Researcher: The target is a JAB domain-containing protein from the Bacillus cereus group, possibly one domain of it.
Target sequence: MVTFNEETYQSFIDDVLENRQKKCFGFFLAKSDSPEYIHSYVFMKKDKRGEYDFENIDNYYKTHQTAGFLADFQELIELEKYIRSNNLIKVGVFHSHMRHPAIFDLIDLKLHPTDELWHLIIAIKNIERPIIRIFTTNKNEITEKEFMVLRGE
The starting binder, a 91-residue minibinder, is the first parent sequence: MSKKRKKKLEKEVQKYLKKKLKELLKMIEEYKLTSEQKSEILRKGKDILEKNISPMLDILDDEGISDEAQVSILNFPLEQKLRRIIMGIIR

Predicted complex (target, then binder):
Amino acid sequence: MVTFNEETYQSFIDDVLENRQKKCFGFFLAKSDSPEYIHSYVFMKKDKRGEYDFENIDNYYKTHQTAGFLADFQELIELEKYIRSNNLIKVGVFHSHMRHPAIFDLIDLKLHPTDELWHLIIAIKNIERPIIRIFTTNKNEITEKEFMVLRGE
Amino acid sequence: MSKKRKKKLEKEVQKYLKKKLKELLKMIEEYKLTSEQKSEILRKGKDILEKNISPMLDILDDEGISDEAQVSILNFPLEQKLRRIIMGIIR
């Protein structure tokens, strides 16, 4: 079960909403000895999809809002430096859906590495009621993962 | 880093990506790829394997990143690039 404190959870939502004019993506971080307790998150500033000759892919994936994403390599280096300096690990990846529901579908599965990171989708079609769902993948199976938000100290 | 150590790391990333390419090609077997589509996938996959790994390893080594972490950091974006190339070809 993934666990957020209320401050981190609300801060994440607020940041997604502040940047709602474009698709957001990034990573959730935790301490290595407590991987289920979310320490923080990092937004990646660039999406390199256009650099990889996705013209033919782009038409197909625009209709599904599940198109994959690529982090800029330099941003990944800076993230690794941050992670090492703070004794953190990556535990999840997230992206936003501006007009589509919080669903992780077959295209996301085919485009996303199936390894150790869970996937958070935040749907902001209704900006007053964002919807967050978390998914894991295992050999082409998609399973929704439960999460909780801890109130207070 | 020594030239021998860098070659070992490059081969490790290549091994990972070759394994993923094989798995992805099996996943899309039902699309009955043409000879031309298979050739294009292999060509673009070969470009990734030959052109992208070595310069990225140099950058990571200059940044003081450990050998294990260099491999891990490269596997993620290079696999994503590979998956997107394949999906663009098979549609």
Both the structures and the verdicts on binding are computed, the verdicts being read from modelled interfaces; nothing here is measured.

Researcher: The first candidate has phenylalanine in place of Met27, phenylalanine in place of Tyr31 and leucine in place of Ala69. Do these mutations sacrifice binding strength?

Modeller: Met27 and Tyr31 sit on the binder's first helix and Ala69 on its third. The parent sequence has no reliably placed complex, so their contacts can't be read. Yes, predicted strength is sacrificed, and the parent stays. The candidate isn't placed reliably either, so the contacts offer no explanation.

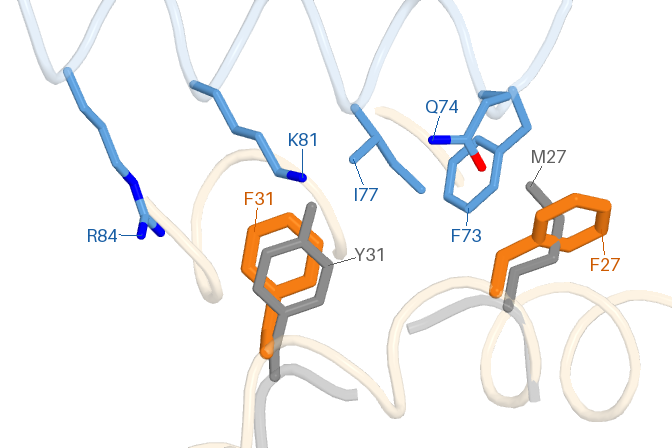
Phenylalanine in place of Met27 and Tyr31, near target Phe73, Gln74, Ile77, Lys81 and Arg84, with the old side chains gray, the new ones orange, the target's residues blue, and the old binder laid onto the new pose. Each close-up shows one of several predicted models, with close polar atoms joined by dashes; the discussion ignores those that don't recur across predictions.

Researcher: Next, valine in place of Ile59 on the second helix and glutamate in place of Gln80 on the third. Can the pair be regarded as beneficial for engaging the target?

Modeller: Neither old residue has a dependable contact to report. No, the pair is predicted to be detrimental, and the parent sequence is kept. With no trustworthy pose before or after, the loss can't be assigned to either mutation.

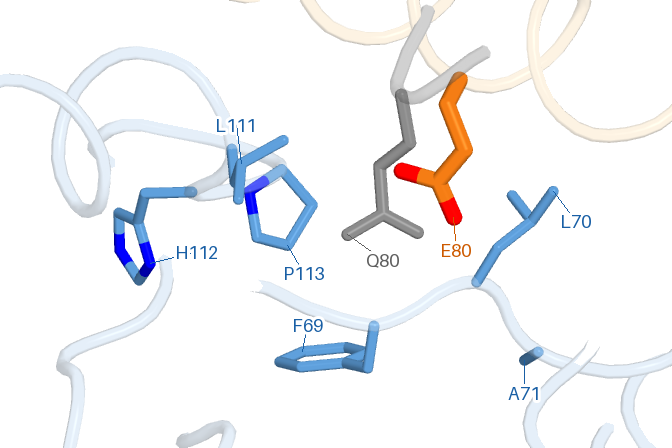
Glutamate in place of Gln80, with target Phe69, Leu70, Ala71, Leu111, His112 and Pro113.

Researcher: Say we put isoleucine in place of Arg83, on the third helix. Gain, loss, or no real change in binding?

Modeller: Arg83's partners are still unknown at this stage. The prediction is a loss, so the parent stands. The candidate has no firm pose, but the mutation is alone, so the loss is its own. Perhaps the arginine's charge and hydrogen-bonding ability matter, since isoleucine has neither in its side chain.

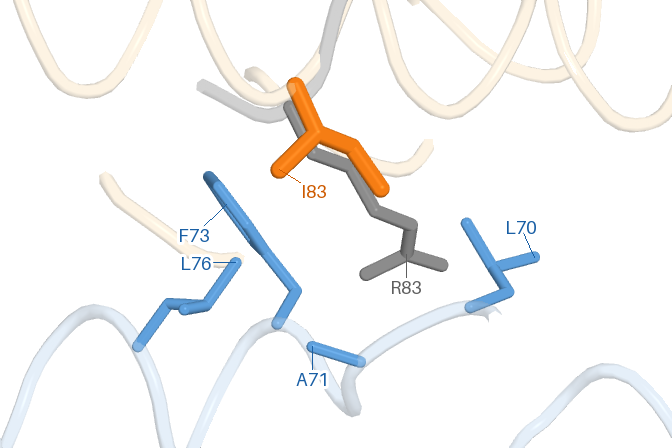
Isoleucine in place of Arg83, with target Leu70, Ala71, Phe73 and Leu76, the old binder laid onto the new pose.

Researcher: Now glutamine in place of Glu79 and tyrosine in place of Arg84, both on the third helix. Is it correct to say this candidate outperforms the parent sequence?

Modeller: The old residues again have no readable contacts. Correct: it is predicted to bind better, and it becomes the new parent. The complex now settles into a confident pose. Tyr84 lies against the target's Arg49, Tyr61, Gly68, Phe69 and Leu111, and its side chain hydrogen-bonds to the backbone of Phe69. Gln79 rests on the target's Pro113. An aromatic ring with a polar hydroxyl plausibly suits this mixed pocket, though the two mutations aren't separated.

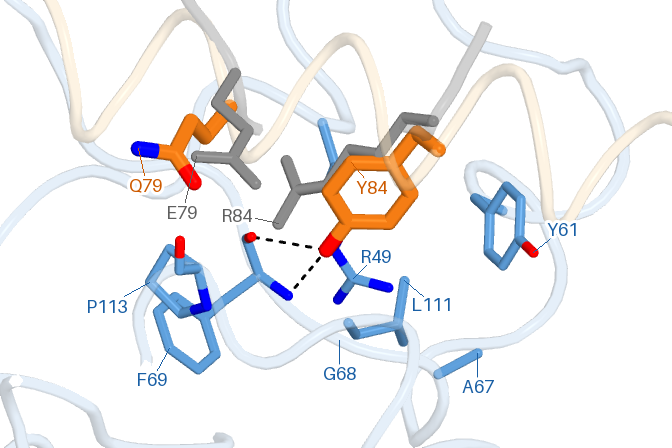
Tyrosine in place of Arg84 and glutamine in place of Glu79, with target Arg49, Tyr61, Ala67, Gly68, Phe69, Leu111 and Pro113.

Researcher: From that parent, take tyrosine in place of Glu63, glutamine in place of Ala69 and histidine in place of Arg91. Is this a stronger or a weaker candidate?

Modeller: Glu63, on the second helix, packs against the target's Ile77 and Lys81 and forms a salt bridge with Lys81. Ala69 touches the target's Glu80, and Arg91, in the C-terminal tail, pairs with the target's Asp58. Weaker, by prediction, so the parent remains. The confident pose is gone. Two salt bridges lose a partner here, which may contribute, but the three mutations can't be told apart.

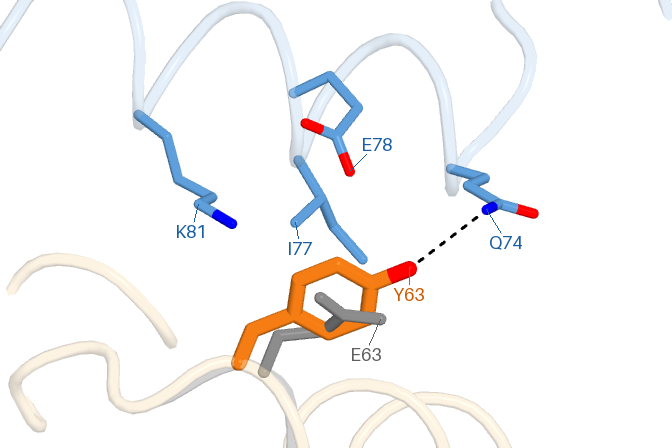
Tyrosine in place of Glu63, with target Gln74, Ile77, Glu78 and Lys81.

Researcher: Does a candidate with glutamine in place of Met27, valine in place of Ile28 and lysine in place of Glu63 sacrifice binding strength?

Modeller: Met27 packs on the target's Lys110 and Asn140, and its neighbour Ile28 on Lys110. Glu63 still holds Lys81. Yes, and the predicted sacrifice is large; the parent is unchanged. No reliable pose survives. Lysine at 63 would set a positive charge near the target's Lys81, a likely source of repulsion, but its share of the loss is unresolved.

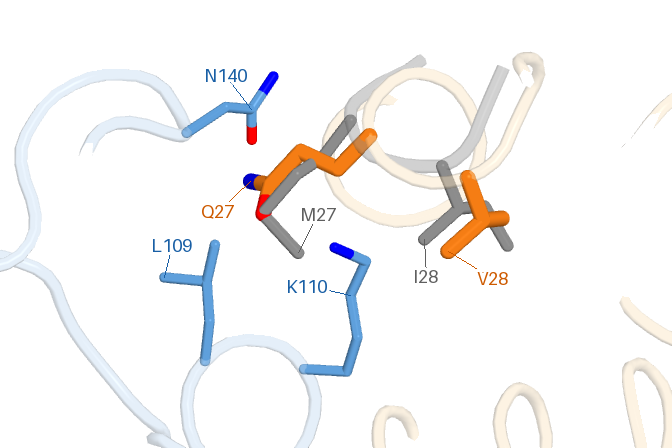
Glutamine in place of Met27 and valine in place of Ile28, with target Leu109, Lys110 and Asn140, the variant laid onto the earlier design's pose.

Researcher: What about valine in place of Ile48, on the second helix, with arginine in place of Gln80? Is that beneficial for engagement?

Modeller: Ile48 packs on the target's Asn56. Gln80 hydrogen-bonds to the backbone of the target's Phe69 and Ala71 and lies against Leu70 and Pro113. No, the pair is predicted to be detrimental, and the parent is retained. Val48 only grazes the target's Tyr52. Arg80 still bonds to the Phe69 backbone but swaps Ala71 for Leu111. Elsewhere, Met27 loses Lys110 and Arg83 loses its bond to the Leu109 backbone. The larger, charged arginine may fit less well than glutamine, though the smaller valine could also be to blame.

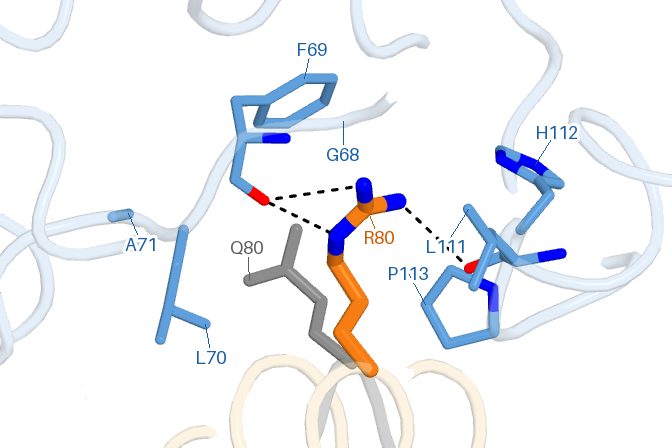
Arginine in place of Gln80, with target Gly68, Phe69, Leu70, Ala71, Leu111, His112 and Pro113.

Researcher: Suppose lysine goes in place of Ile59. Gain, loss, or no real change?

Modeller: Ile59 packs on the target's Phe73. A gain is predicted, and this is the new parent sequence. Lys59 keeps Phe73, adds Ile77 and hydrogen-bonds to Gln74. Elsewhere, the binder's Lys20 forms a salt bridge with the target's Asp115. Lysine probably works because its long carbon chain can lie on greasy residues while its charged end meets a polar one.

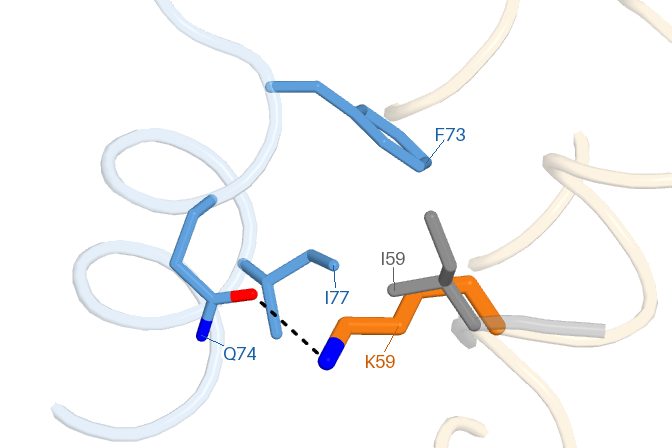
Lysine in place of Ile59, with target Phe73, Gln74 and Ile77.

Researcher: Lysine in place of Glu63 returns, this time with serine in place of Arg91. Is it correct that this candidate outperforms the parent?

Modeller: Glu63 keeps its salt bridge to the target's Lys81, and Arg91 now packs on the target's Tyr60. Incorrect; it is predicted to fall far short, and the parent holds. The pose is no longer confident. Like charges at 63 and the target's Lys81 again offer a plausible reason, with the smaller serine a possible contributor.

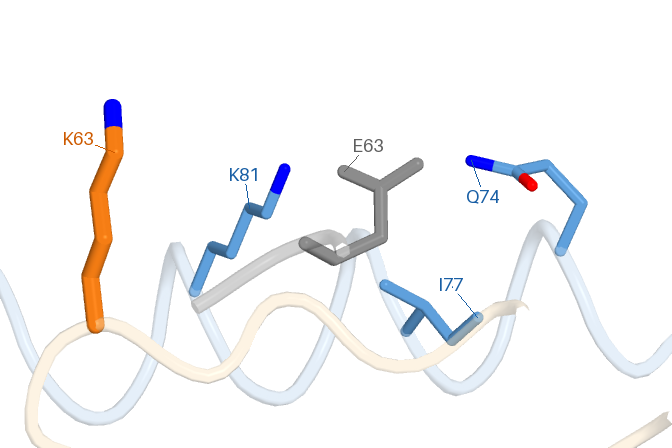
Lysine in place of Glu63, with target Gln74, Ile77 and Lys81, the variant laid onto the earlier design's pose.

Researcher: Would leucine in place of Lys20, glycine in place of Leu60 and lysine in place of Arg91 make a stronger or a weaker candidate?

Modeller: Lys20, on the first helix, pairs with the target's Asp115. Leu60, on the second, packs on the target's Phe73 and Ile77, and Arg91 on Tyr60. Much weaker, the prediction says, so the parent stays. No dependable pose remains. Glycine has no side chain to cover the greasy pair, and leucine can't form a salt bridge; either could matter.

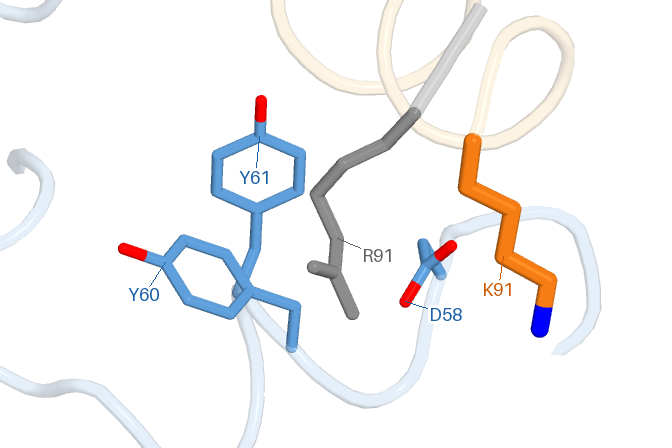
Lysine in place of Arg91, with target Asp58, Tyr60 and Tyr61, the variant laid onto the earlier design's pose.

Researcher: Does it sacrifice strength to put isoleucine in place of Lys59, glutamate in place of Gln79 and phenylalanine in place of Tyr84?

Modeller: Lys59 reaches the target's Phe73, Ile77 and Gln74, Gln79 rests on Pro113, and Tyr84 fills its pocket with a hydrogen bond to the Phe69 backbone. Yes, some predicted strength is sacrificed, and the parent is kept. Ile59 retains only Phe73, and Glu79 still touches Pro113. Phe84 keeps much of the packing, but its side chain can't hydrogen-bond; its backbone bonds to the target's Tyr61 instead. Met87 also loses Tyr61. Lost polar contacts at 59 and 84 are the likeliest reason, without a way to divide the blame.

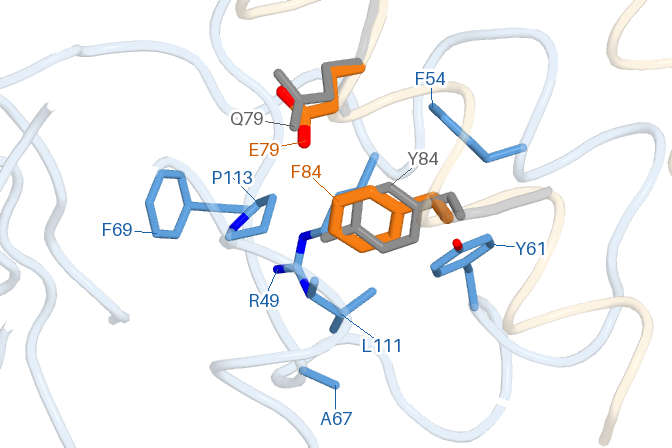
Phenylalanine in place of Tyr84 and glutamate in place of Gln79, with target Arg49, Phe54, Tyr61, Ala67, Phe69, Leu111 and Pro113.

Researcher: Consider aspartate in place of Glu30, on the first helix, and proline in place of Ser66, in the loop before the third. Are they beneficial?

Modeller: Both old residues have only marginal contacts, Glu30 with the target's Lys110 and Ser66 with its Arg84. Yes, the pair is predicted to be beneficial, giving a new parent sequence. Asp30 has no lasting contact, while Pro66 packs on Arg84. Proline's rigidity may also steady the loop, but the pair isn't separated.

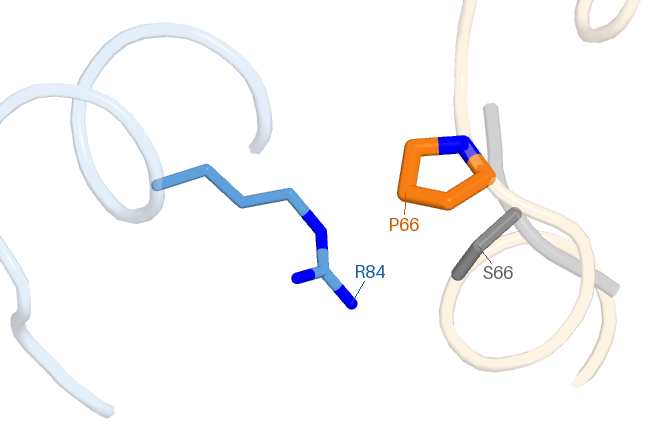
Proline in place of Ser66, with target Arg84.

Researcher: Aspartate in place of Glu63, on its own: gain, loss, or no real change?

Modeller: Glu63 still packs on the target's Ile77 and Lys81 and bridges to Lys81. A large loss is predicted, and the parent stands. The confident pose disappears. The charge is the same, so aspartate's shorter side chain is the likely problem.

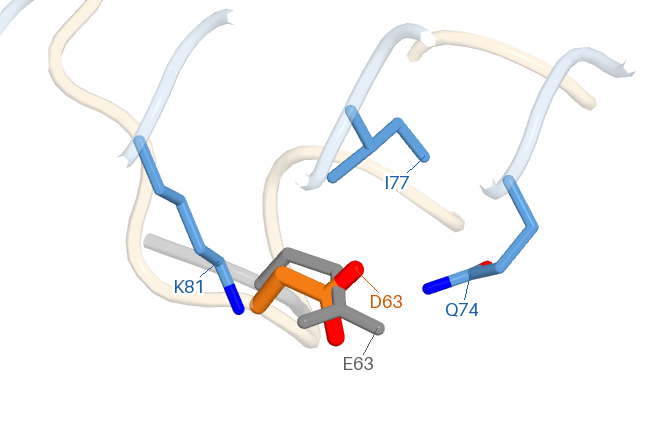
Aspartate in place of Glu63, with target Gln74, Ile77 and Lys81.

Researcher: Arginine in place of Lys59, lysine in place of Glu63 and serine in place of Phe76: is it correct that this one outperforms the parent?

Modeller: Lys59 and Glu63 keep their contacts along the target helix holding Phe73 to Lys81. Phe76, on the binder's third helix, packs on the target's Phe27, Ala71 and Pro113. Incorrect; it is predicted to be far worse, and the parent is unchanged. No reliable pose is left. Small, polar serine can't replace the ring's greasy surface, and the charge at 63 is reversed again; the loss is shared in unknown parts.

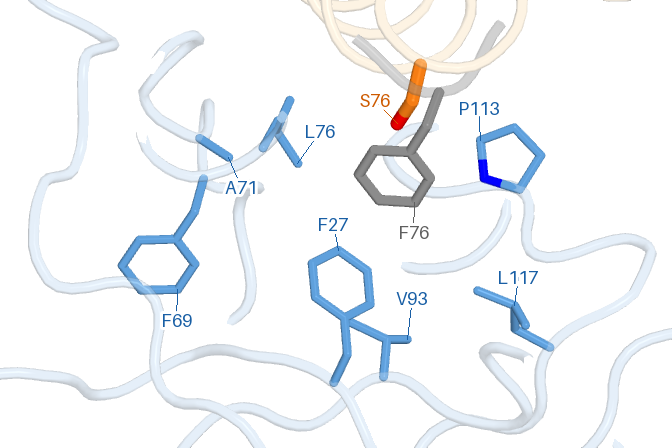
Serine in place of Phe76, with target Phe27, Phe69, Ala71, Leu76, Val93, Pro113 and Leu117.

Researcher: Is glycine in place of Ala69 a stronger or a weaker candidate?

Modeller: Ala69 makes a small contact with the target's Glu80. Neither; the two are predicted to be about equivalent, and the parent is kept. Gly69 just brushes Glu80 and Arg84. The binder's Lys81 gains Leu70, while Arg83 loses its bond to the His112 backbone. Alanine's side chain is tiny, so there is little to lose.

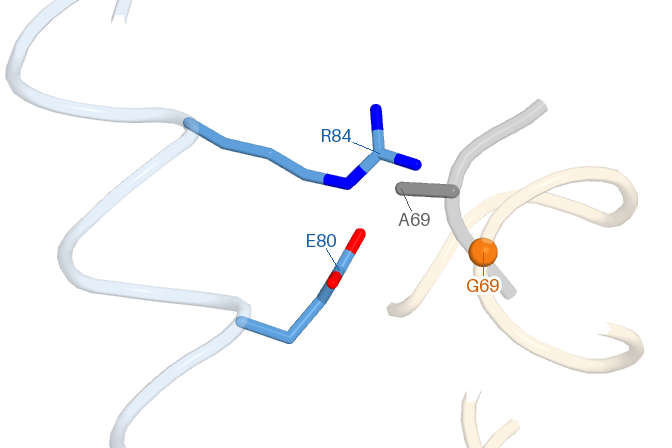
Glycine in place of Ala69, with target Glu80 and Arg84.

Researcher: Do glutamate in place of Lys44, lysine in place of Ser72 and valine in place of Ile73 sacrifice strength?

Modeller: Lys44, on the second helix, and Ser72, on the third, have no steady contact. Ile73 packs on the target's Phe73 and Glu80. No, predicted strength improves, and the parent sequence is updated. Glu44 skims Asn56, and Lys72 lightly meets the oppositely charged Glu116. Val73 trades Phe73 for Leu76 and keeps Glu80. Glu63 gains a hydrogen bond to Gln74, and Phe76 gains Leu117. The contacts don't show which mutation matters most.

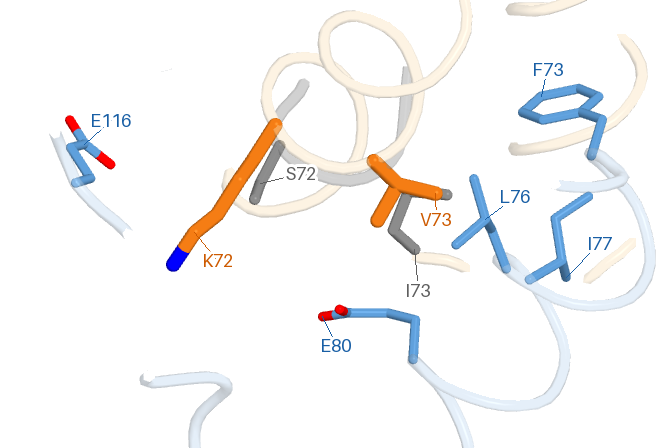
Valine in place of Ile73 and lysine in place of Ser72, with target Phe73, Leu76, Ile77, Glu80 and Glu116.

Researcher: Can tyrosine in place of Glu40, valine in place of Leu60 and aspartate in place of Glu68 be regarded as beneficial?

Modeller: Glu40 only skirts the target's Tyr60. Leu60 covers Phe73 and Ile77, and Glu68, on the third helix, forms a salt bridge with the target's Arg84. No, the set is predicted to be strongly detrimental, and the parent remains. The pose loses its confidence. Valine and aspartate are each shorter than what they replace, which may weaken both contacts, but the set can't be untangled.

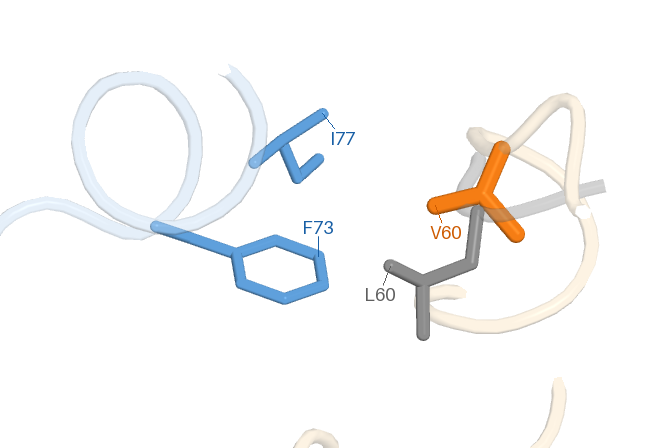
Valine in place of Leu60, with target Phe73 and Ile77, the variant laid onto the earlier design's pose.

Researcher: Valine in place of Ile28, methionine in place of Ile85 and glutamine in place of Arg91. Gain, loss, or no real change?

Modeller: Ile28 packs on the target's Lys110, Ile85 on Ile57, and Arg91 barely meets His64. A gain is predicted, and the candidate is carried forward. Val28 keeps Lys110, while Met85 has a weaker hold on Ile57. Gln91 packs on Tyr60 and hydrogen-bonds to Thr63. Met27's backbone now bonds to Lys110 and Asn140, and Arg83 regains the Leu109 backbone, though Tyr31 loses its bond to Lys110. Gln91's new polar contact is a plausible help, not an isolated one.

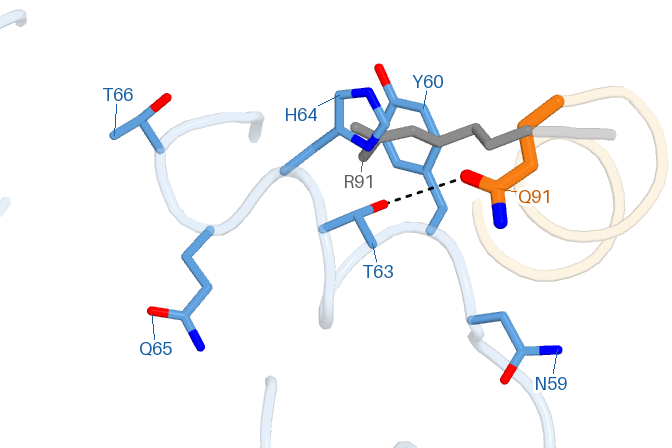
Glutamine in place of Arg91, with target Asn59, Tyr60, Thr63, His64, Gln65 and Thr66.

Researcher: Which sequence is the overall best?

Modeller: That last candidate, predicted to be far better than the starting binder.
Final sequence: MSKKRKKKLEKEVQKYLKKKLKELLKMVEDYKLTSEQKSEILREGKDILEKNISPMLDKLDDEGIPDEAQVKVLNFPLQQKLRYMIMGIIQ

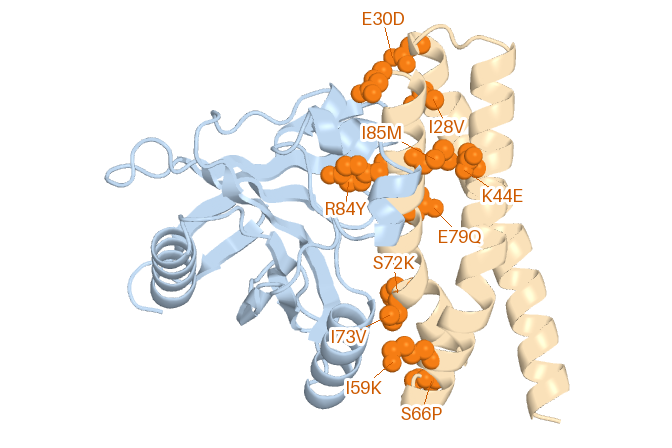
The whole final complex, with the target pale blue, the binder pale orange, and the side chains that differ from the start shown as orange spheres.

Researcher: What does this target want from a binder?

Modeller: On the second helix, the predictions favor glutamate at 63, facing the target's Lys81. Aspartate alone fails badly, and every set containing lysine or tyrosine there does worse. Lysine at 59 is supported on its own: it needs both a long carbon chain and a polar end. Leucine at 60 covers the target's Phe73 and Ile77, and the sets that shrink it fare much worse, though never tested alone.

On the third helix, the predictions favor tyrosine at 84, combining ring and hydroxyl, glutamine at 80 and a large greasy residue at 76; evidence for all three comes from combined mutations. Arginine at 83 has firmer support, since isoleucine alone is worse, and in the final model it bonds to the backbone of the target's Leu109, Lys110 and His112. Position 69 tolerates glycine.

Proline at 66 and glutamine at 91 appear in improved sets, so they are reasonable but unproven choices. What the predictions advise against most clearly is shortening or reversing the charge at 63; stripping greasy bulk from 60 or 76 also looks risky.